# Tuning a nanobody against a Bacteroidia thioredoxin

The target was thioredoxin from Bacteroidia: MLYTNLNHIESAEEYARILNENENVTIICGRMGPLCIPVYRIAEELEQKYSHVKIYDMEYDNPESYFFHALPEVQNLMEIPFTIYYKNGEVVKATAGLQTKNQIIAILDKEFAAPVNA

The starting nanobody, numbered sequentially rather than by an antibody scheme, was: QVQLVESGGGSVQAGGSLRLSCAASGSISSDYIMAWFRQAPGKGREGVAVIDYMEFLKDAVKGRFTISQDNAKNTLYLQMNSLKPEDTAMYYCAAIDTDADDADSDGSSPLFYWGQGTQVTVSS

This is the structural model for those sequences.
């Protein structure tokens, strides 16, 4: 279990449902370690500013996370957390390891532009 | 900007204890996530423990190590009990600045500030 204020994904069924129901989704897959925790804290802050993006985490060691490990975008990535950006259920960006706030903001702004009348 | 200086390393027999300290220049309570990393010879640097509002440790040291922070002294600690030869490594204190790229920073501030490290050697 991840100790974050983010919404958690605990099953493959939840994962599929979330991607089907939401246009803009970011999923952070990791542990409670010093390389992952900063990314969770950045995401918690940005979640409040990006209401058109749904941000979830999922425990790396969850047996139900096999679909993350199967993604072509993560096959050669060697460092957690994996941060995967989905638009309309398709991966549009994936990163590995620690990121700064501005690196994450740049991806969110590029891939998930705010609605015009938001 | 923060400067970090580790101390308290040394040589100890297996089963022994050491307490590492990391003195920080300036306040560490409001601006940084504090962590301990270690690097054994021939291996990459790995996270050992992190503290923000709660303490988190890697599985191999749970129940043996404790991370704590004294904000009045701007000092981070790692209490290491029941030491094993596999704990032999250079131990590094780290401060992680999640706001480094904010408008109130110059945008070039590093995400990590590292100490020089302190050696821990555990003999069998």

Nothing was measured in the laboratory; all structures and effects on binding were model predictions.

## CDR2 and CDR3 along the target helix

Round 1 combined the binder substitutions D52E+L111S, and computed binding went down sharply. In CDR2, D52 had rested against target I37 and formed a salt bridge with target R41, while L111 in CDR3 had touched target L98 and T100. The variant could not be placed reliably, so neither the longer acid nor the loss of leucine could be singled out.

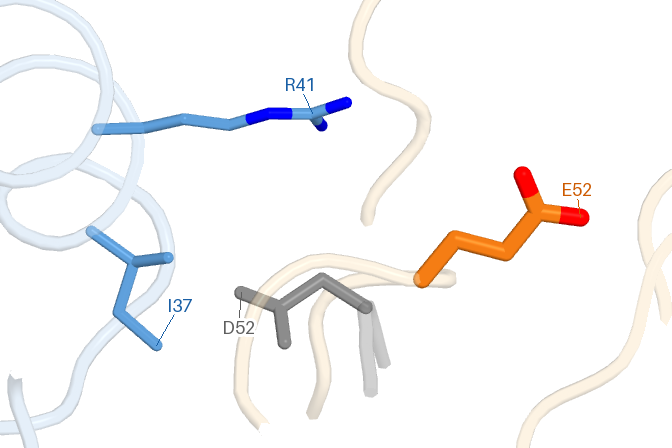
D52E beside target I37 and R41, with the old side chain gray, the new one orange and target residues blue. Only one of the repeated predictions is pictured each time, with dashes for its possible hydrogen bonds; some don't hold up in repeat predictions, and the text doesn't count them.

In round 2, V50I was predicted to be damaging. This CDR2 valine had fitted against target G33, P34 and I37. No dependable binding geometry emerged for isoleucine, perhaps because the site had little room for an extra carbon.

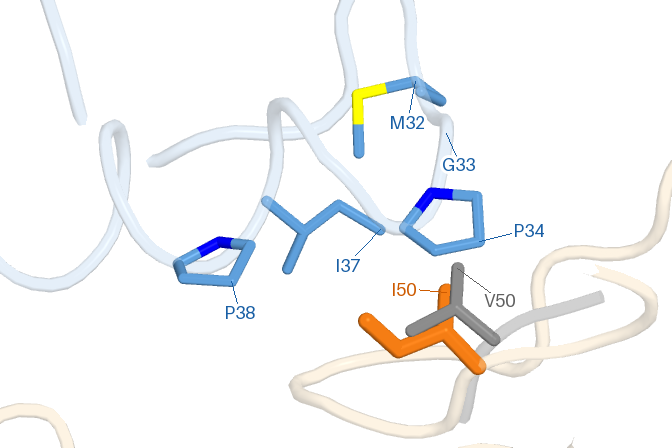
V50I with target M32, G33, P34, I37 and P38.

Round 3 tried K58D+T98V, which was expected to enhance affinity greatly and replaced the starting design as the baseline. Binder position 58 made no lasting contact in either form. In CDR3, V98 kept threonine's contacts with target P38 and I42, and exchanging a hydroxyl for a methyl plausibly suited that nonpolar patch. Elsewhere, binder A35 gained packing against target P34, binder Y53 met target E44, and binder D101 hydrogen-bonded to the backbone of target N102. Neither substitution was tested alone, so the credit belonged to the pair.

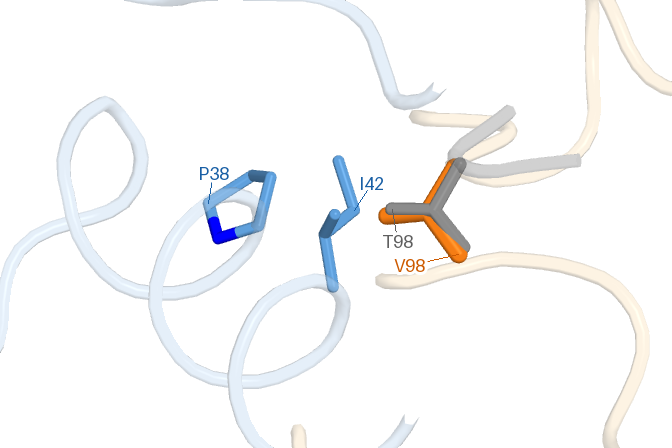
T98V with target P38 and I42.

Y53R, in round 4, was computed to be favorable and was carried forward. The CDR2 tyrosine had packed against target E44 and hydrogen-bonded to it, whereas arginine formed a salt bridge with that acid. The new positive charge also lay near target R41, but the pairing with E44 apparently outweighed any repulsion.

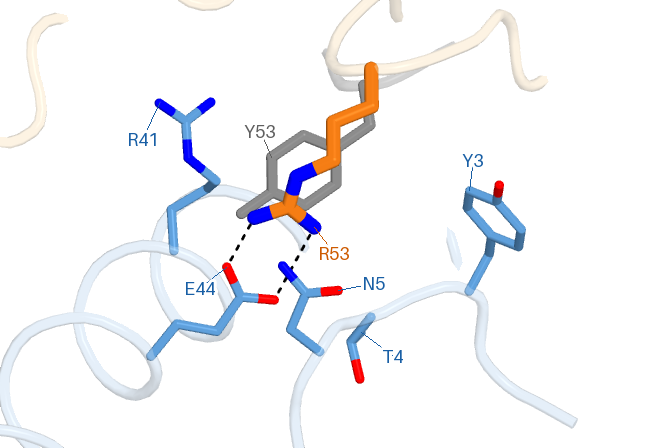
Y53R with target Y3, T4, N5, R41 and E44.

Round 5 introduced V50P+F112Y, which was far inferior by the score. Binder V50 had covered target G33, P34 and I37, and F112 in CDR3 had leaned on target L98. Proline removes a backbone hydrogen-bond donor and may have distorted the strand, but without a trustworthy complex the cause remained open.

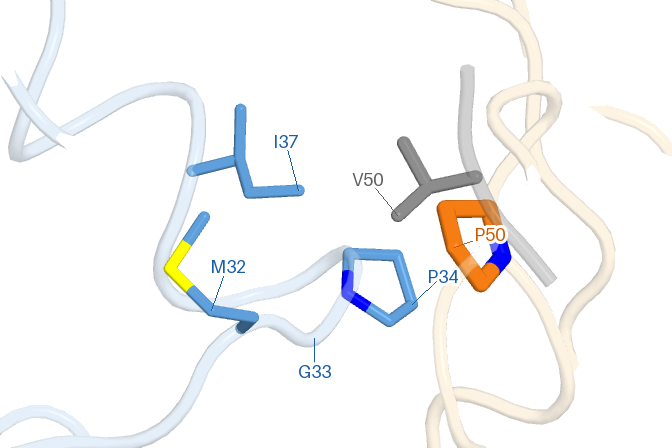
V50P with target M32, G33, P34 and I37.

With D99Y+D102F in round 6, computed binding went down. Both CDR3 aspartates had formed salt bridges with target K101, although both also sat near the negative charge of target E45. The aromatic replacements made only glancing contacts, Y99 with target R41 and K101, and F102 with target K101 and N102. Losing the attraction seemed to cost more than relieving the repulsion gained.

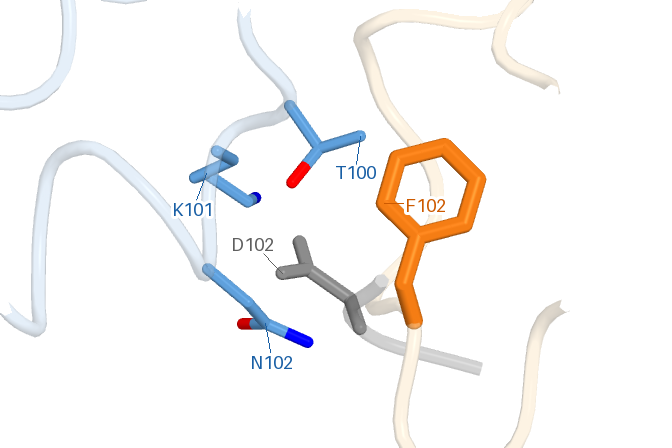
D102F with target T100, K101 and N102, the old binder overlaid on the new pose.

## The surface around target Y3, M32 and P38

Round 7 made the substitution F56Y, which was expected to reduce affinity. At this CDR2 position, tyrosine lay against target Y3, M32 and I37 just as phenylalanine had, but binder M54 lost its contact with target Y3. The added hydroxyl may have been awkward in a largely nonpolar site.

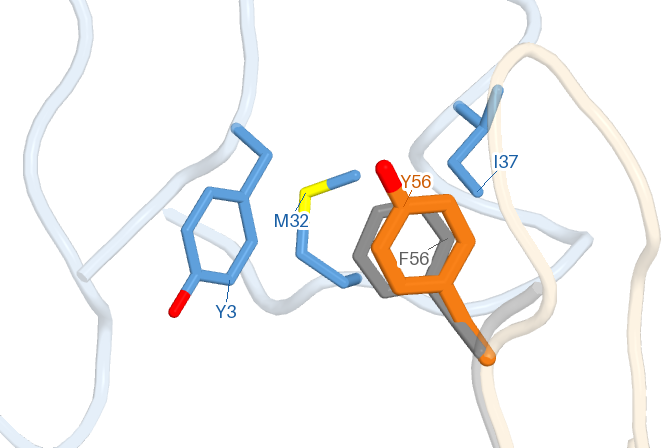
F56Y with target Y3, M32 and I37.

In round 8, I96S was predicted to be severely damaging. The CDR3 isoleucine had packed against target P38, which serine scarcely reached. The nanobody also shifted on the target, and its M54 parted from target Y3. This suggested that nonpolar bulk over the proline ring helped seat the whole binder.

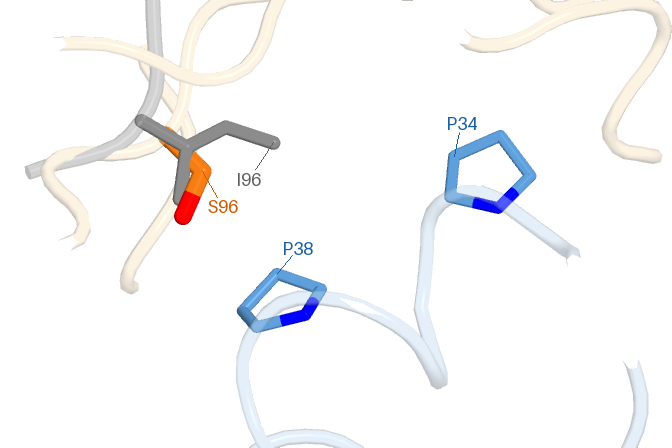
I96S with target P34 and P38.

I33V+R53W followed in round 9 and was computed to be strongly unfavorable. In CDR1, I33 had touched target P38 and R41, while the shorter valine held no stable contact. Tryptophan gave up the salt bridge to target E44 and merely brushed target Y3. Lost packing and lost charge pairing could both have contributed.

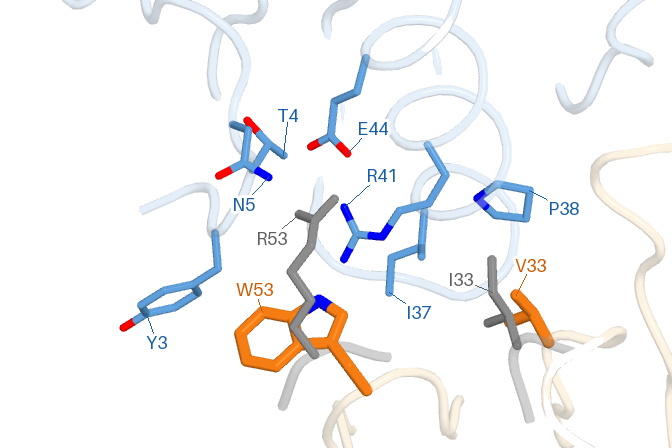
R53W and I33V with target Y3, T4, N5, I37, P38, R41 and E44.

Round 10 tested F56V, and computed binding went down. Valine still met target M32 but no longer reached Y3 or I37, probably because it was too small to span the patch as a ring could. Binder I33 also lost target R41, while binder L111 gained a contact with target T100.

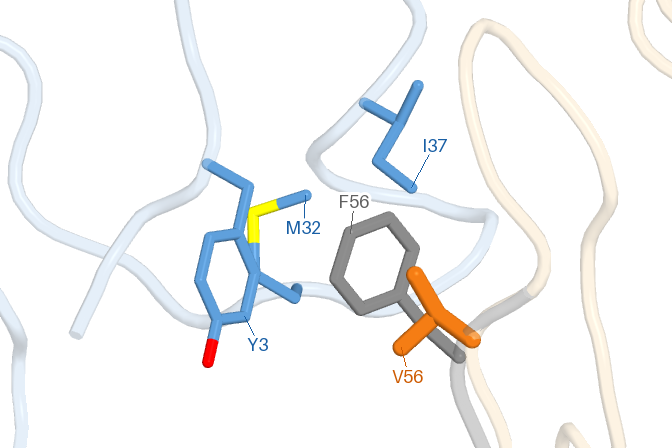
F56V with target Y3, M32 and I37.

The round 11 pair, R53S+D102E, was inferior to the baseline by the score. Serine lost the salt bridge to target E44 and only grazed target R41. Glutamate preserved the charge at binder position 102 but not the salt bridge to target K101, making only faint contact with K101 and N102. As in the previous round, binder L111 gained target T100 and binder I33 lost target R41. Charge pairing appeared to depend on side-chain length as well as sign.

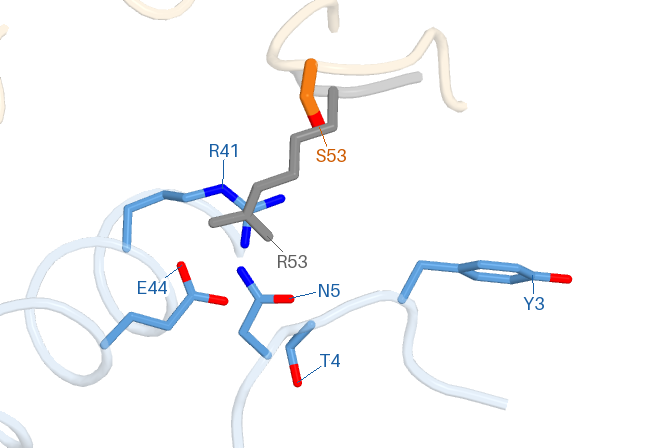
R53S with target Y3, T4, N5, R41 and E44.

Round 12 brought M54G+F56Y+A100P+L111N, a set predicted to be damaging. Glycine removed the methionine's contact with target Y3, and asparagine removed the leucine's contact with target L98. Binder Y56 retained target Y3 and M32 but lost I37, and binder I33 lost target R41. Position 100 in CDR3 had no regular partner before or after. Thinner packing was a possible cause, though F56Y had already been unfavorable alone.

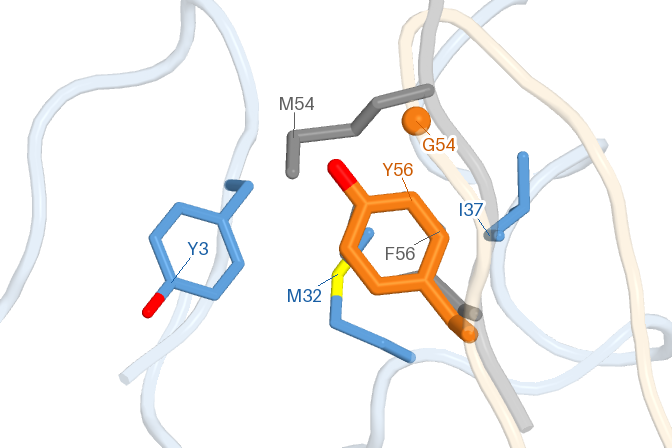
F56Y and M54G with target Y3, M32 and I37.

In round 13, F56N+F112Y was expected to reduce affinity. Asparagine stayed against target M32 and I37 but lost Y3, while binder Y112 kept target L98 and added L35. Any benefit from that wider contact was insufficient, possibly because a small polar amide was a poor replacement for the ring at position 56.

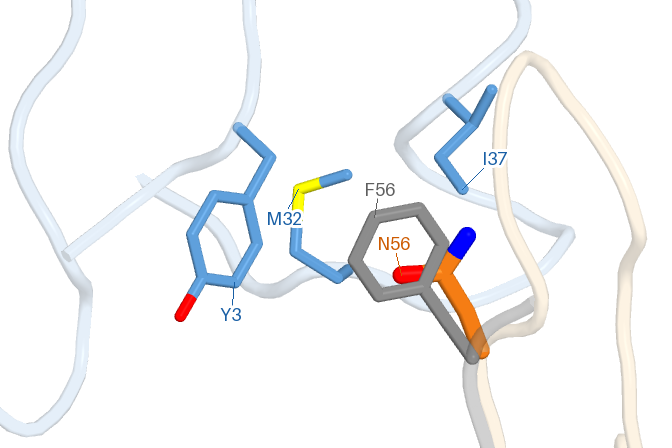
F56N with target Y3, M32 and I37.

M54F+F56Y, in round 14, was computed to be unfavorable. Although large and nonpolar, binder F54 did not maintain methionine's contact with target Y3. Binder Y56 still touched target Y3, M32 and I37. The result resembled that of F56Y alone, so the neighboring ring offered no rescue.

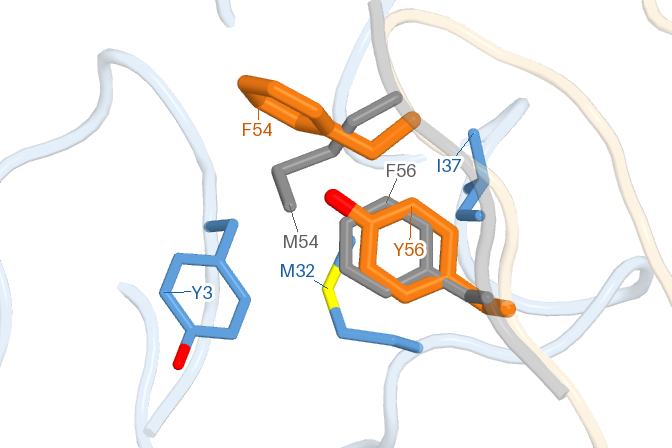
F56Y and M54F with target Y3, M32 and I37.

## The flanks near target E44 and L98 to K101

Round 15 paired R53S+D102L, and computed binding went down steeply. Neither new side chain stayed in touch with the target, so their salt bridges to target E44 and K101 disappeared. Binder I33 also came away from target R41, and binder D52 from target I37. Removing charge pairs from both CDR2 and CDR3 may have loosened the nearby packing.

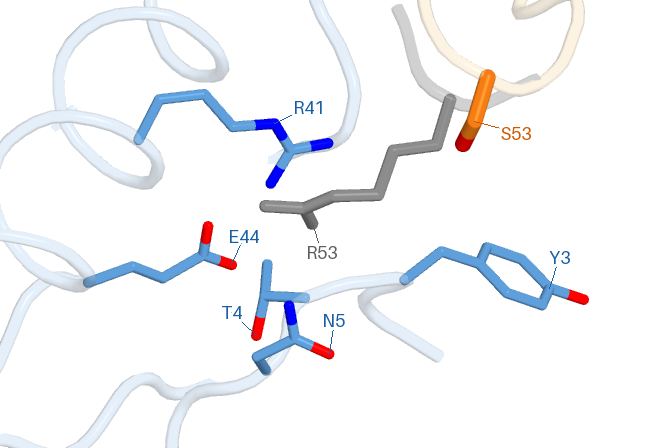
R53S with target Y3, T4, N5, R41 and E44.

In round 16, M54G+L57A+D106T+L111R was predicted to be advantageous, and the whole set entered the baseline. Binder positions 54 and 111 gave up their contacts with target Y3 and L98, respectively. Position 57 in CDR2 and position 106 in CDR3 had no persistent contact in either design. These contacts did not explain the gain, but they indicated that M54 and L111 were dispensable in this combination.

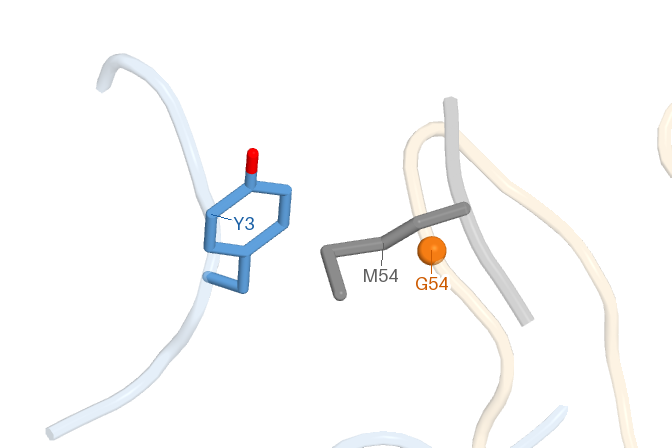
M54G with target Y3.

Round 17 tried S109D, which was inferior by the score. The backbone of this CDR3 serine had hydrogen-bonded to the backbone of target K101, whereas aspartate only skimmed target L98. Binder P110 lost target P38 and binder F112 lost target L35, although binder D99 gained a salt bridge to target K101. The side-chain change probably rearranged the loop, which would explain the loss of a backbone bond.

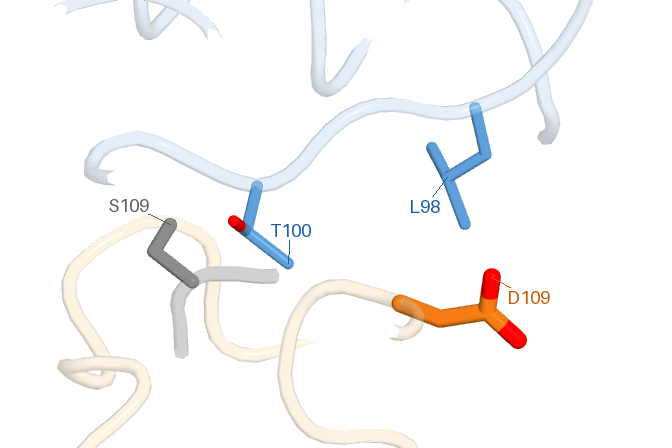
S109D with target L98 and T100, the old binder overlaid on the new pose.

R53S+P110A, in round 18, was expected to reduce affinity greatly. Arginine had lain against target Y3 and R41 and paired with E44, while serine hardly reached R41. In CDR3, alanine kept proline's contact with target L98 but not with P38, and binder S109 lost its backbone bond to target K101. Binder V98 traded target R41 for I42. New contacts from binder F56 to target I37 and from binder D99 to target K101 did not compensate. Lost charge pairing and a more flexible loop may both have mattered.

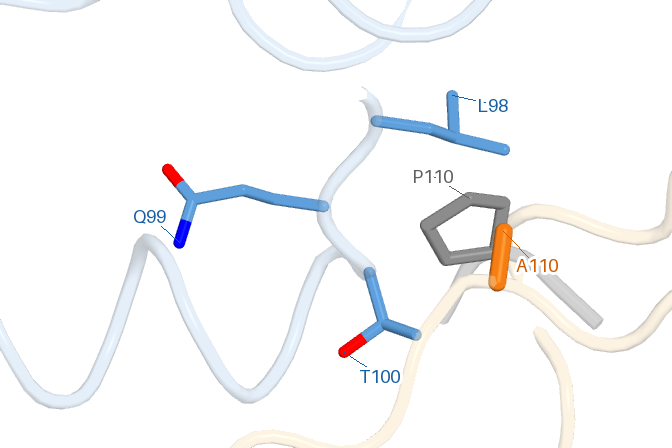
P110A with target L98, Q99 and T100, the old binder overlaid on the new pose.

## The whole interface

The best design came from round 16 and carried Y53R+M54G+L57A+K58D+T98V+D106T+L111R. It was far superior to the start by the score, and its interface was predicted with confidence.

Its sequence was: QVQLVESGGGSVQAGGSLRLSCAASGSISSDYIMAWFRQAPGKGREGVAVIDRGEFADDAVKGRFTISQDNAKNTLYLQMNSLKPEDTAMYYCAAIDVDADDADSTGSSPRFYWGQGTQVTVSS

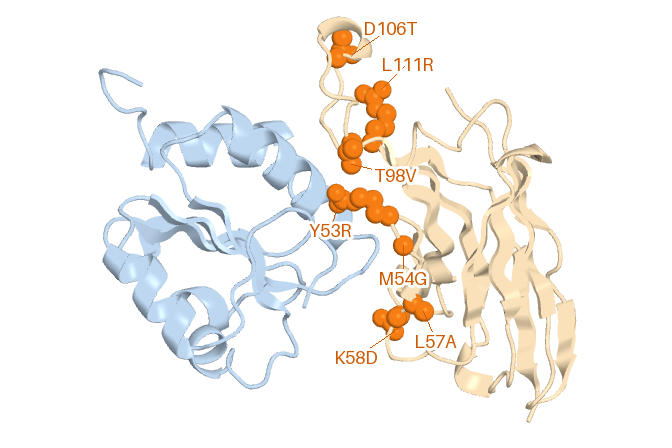
The final complex, with the target pale blue, the binder pale orange and side chains that differ from the start as orange spheres.

The predictions favored nonpolar cover over target G33 to P38, supplied by binder A35, framework F37, V50, I96 and V98. Size appeared to matter, since position 50 preferred valine to isoleucine and position 96 strongly preferred isoleucine to serine. Beside target Y3 and M32, phenylalanine at binder position 56 outranked every variant carrying tyrosine, valine or asparagine.

Around this core, the predictions favored complementary charges, with binder D52 facing target R41 and binder R53 facing target E44. Every variant that replaced D52, R53 or D102 of the binder fell behind, though always alongside another substitution. In CDR3, the preferred arrangement kept S109 for its backbone bond to target K101, and the rings of P110 and F112 against target L98. By these predictions, the changes to avoid were crowding position 50, shrinking or adding polarity to the core, breaking the CDR2 salt bridges and placing aspartate at position 109.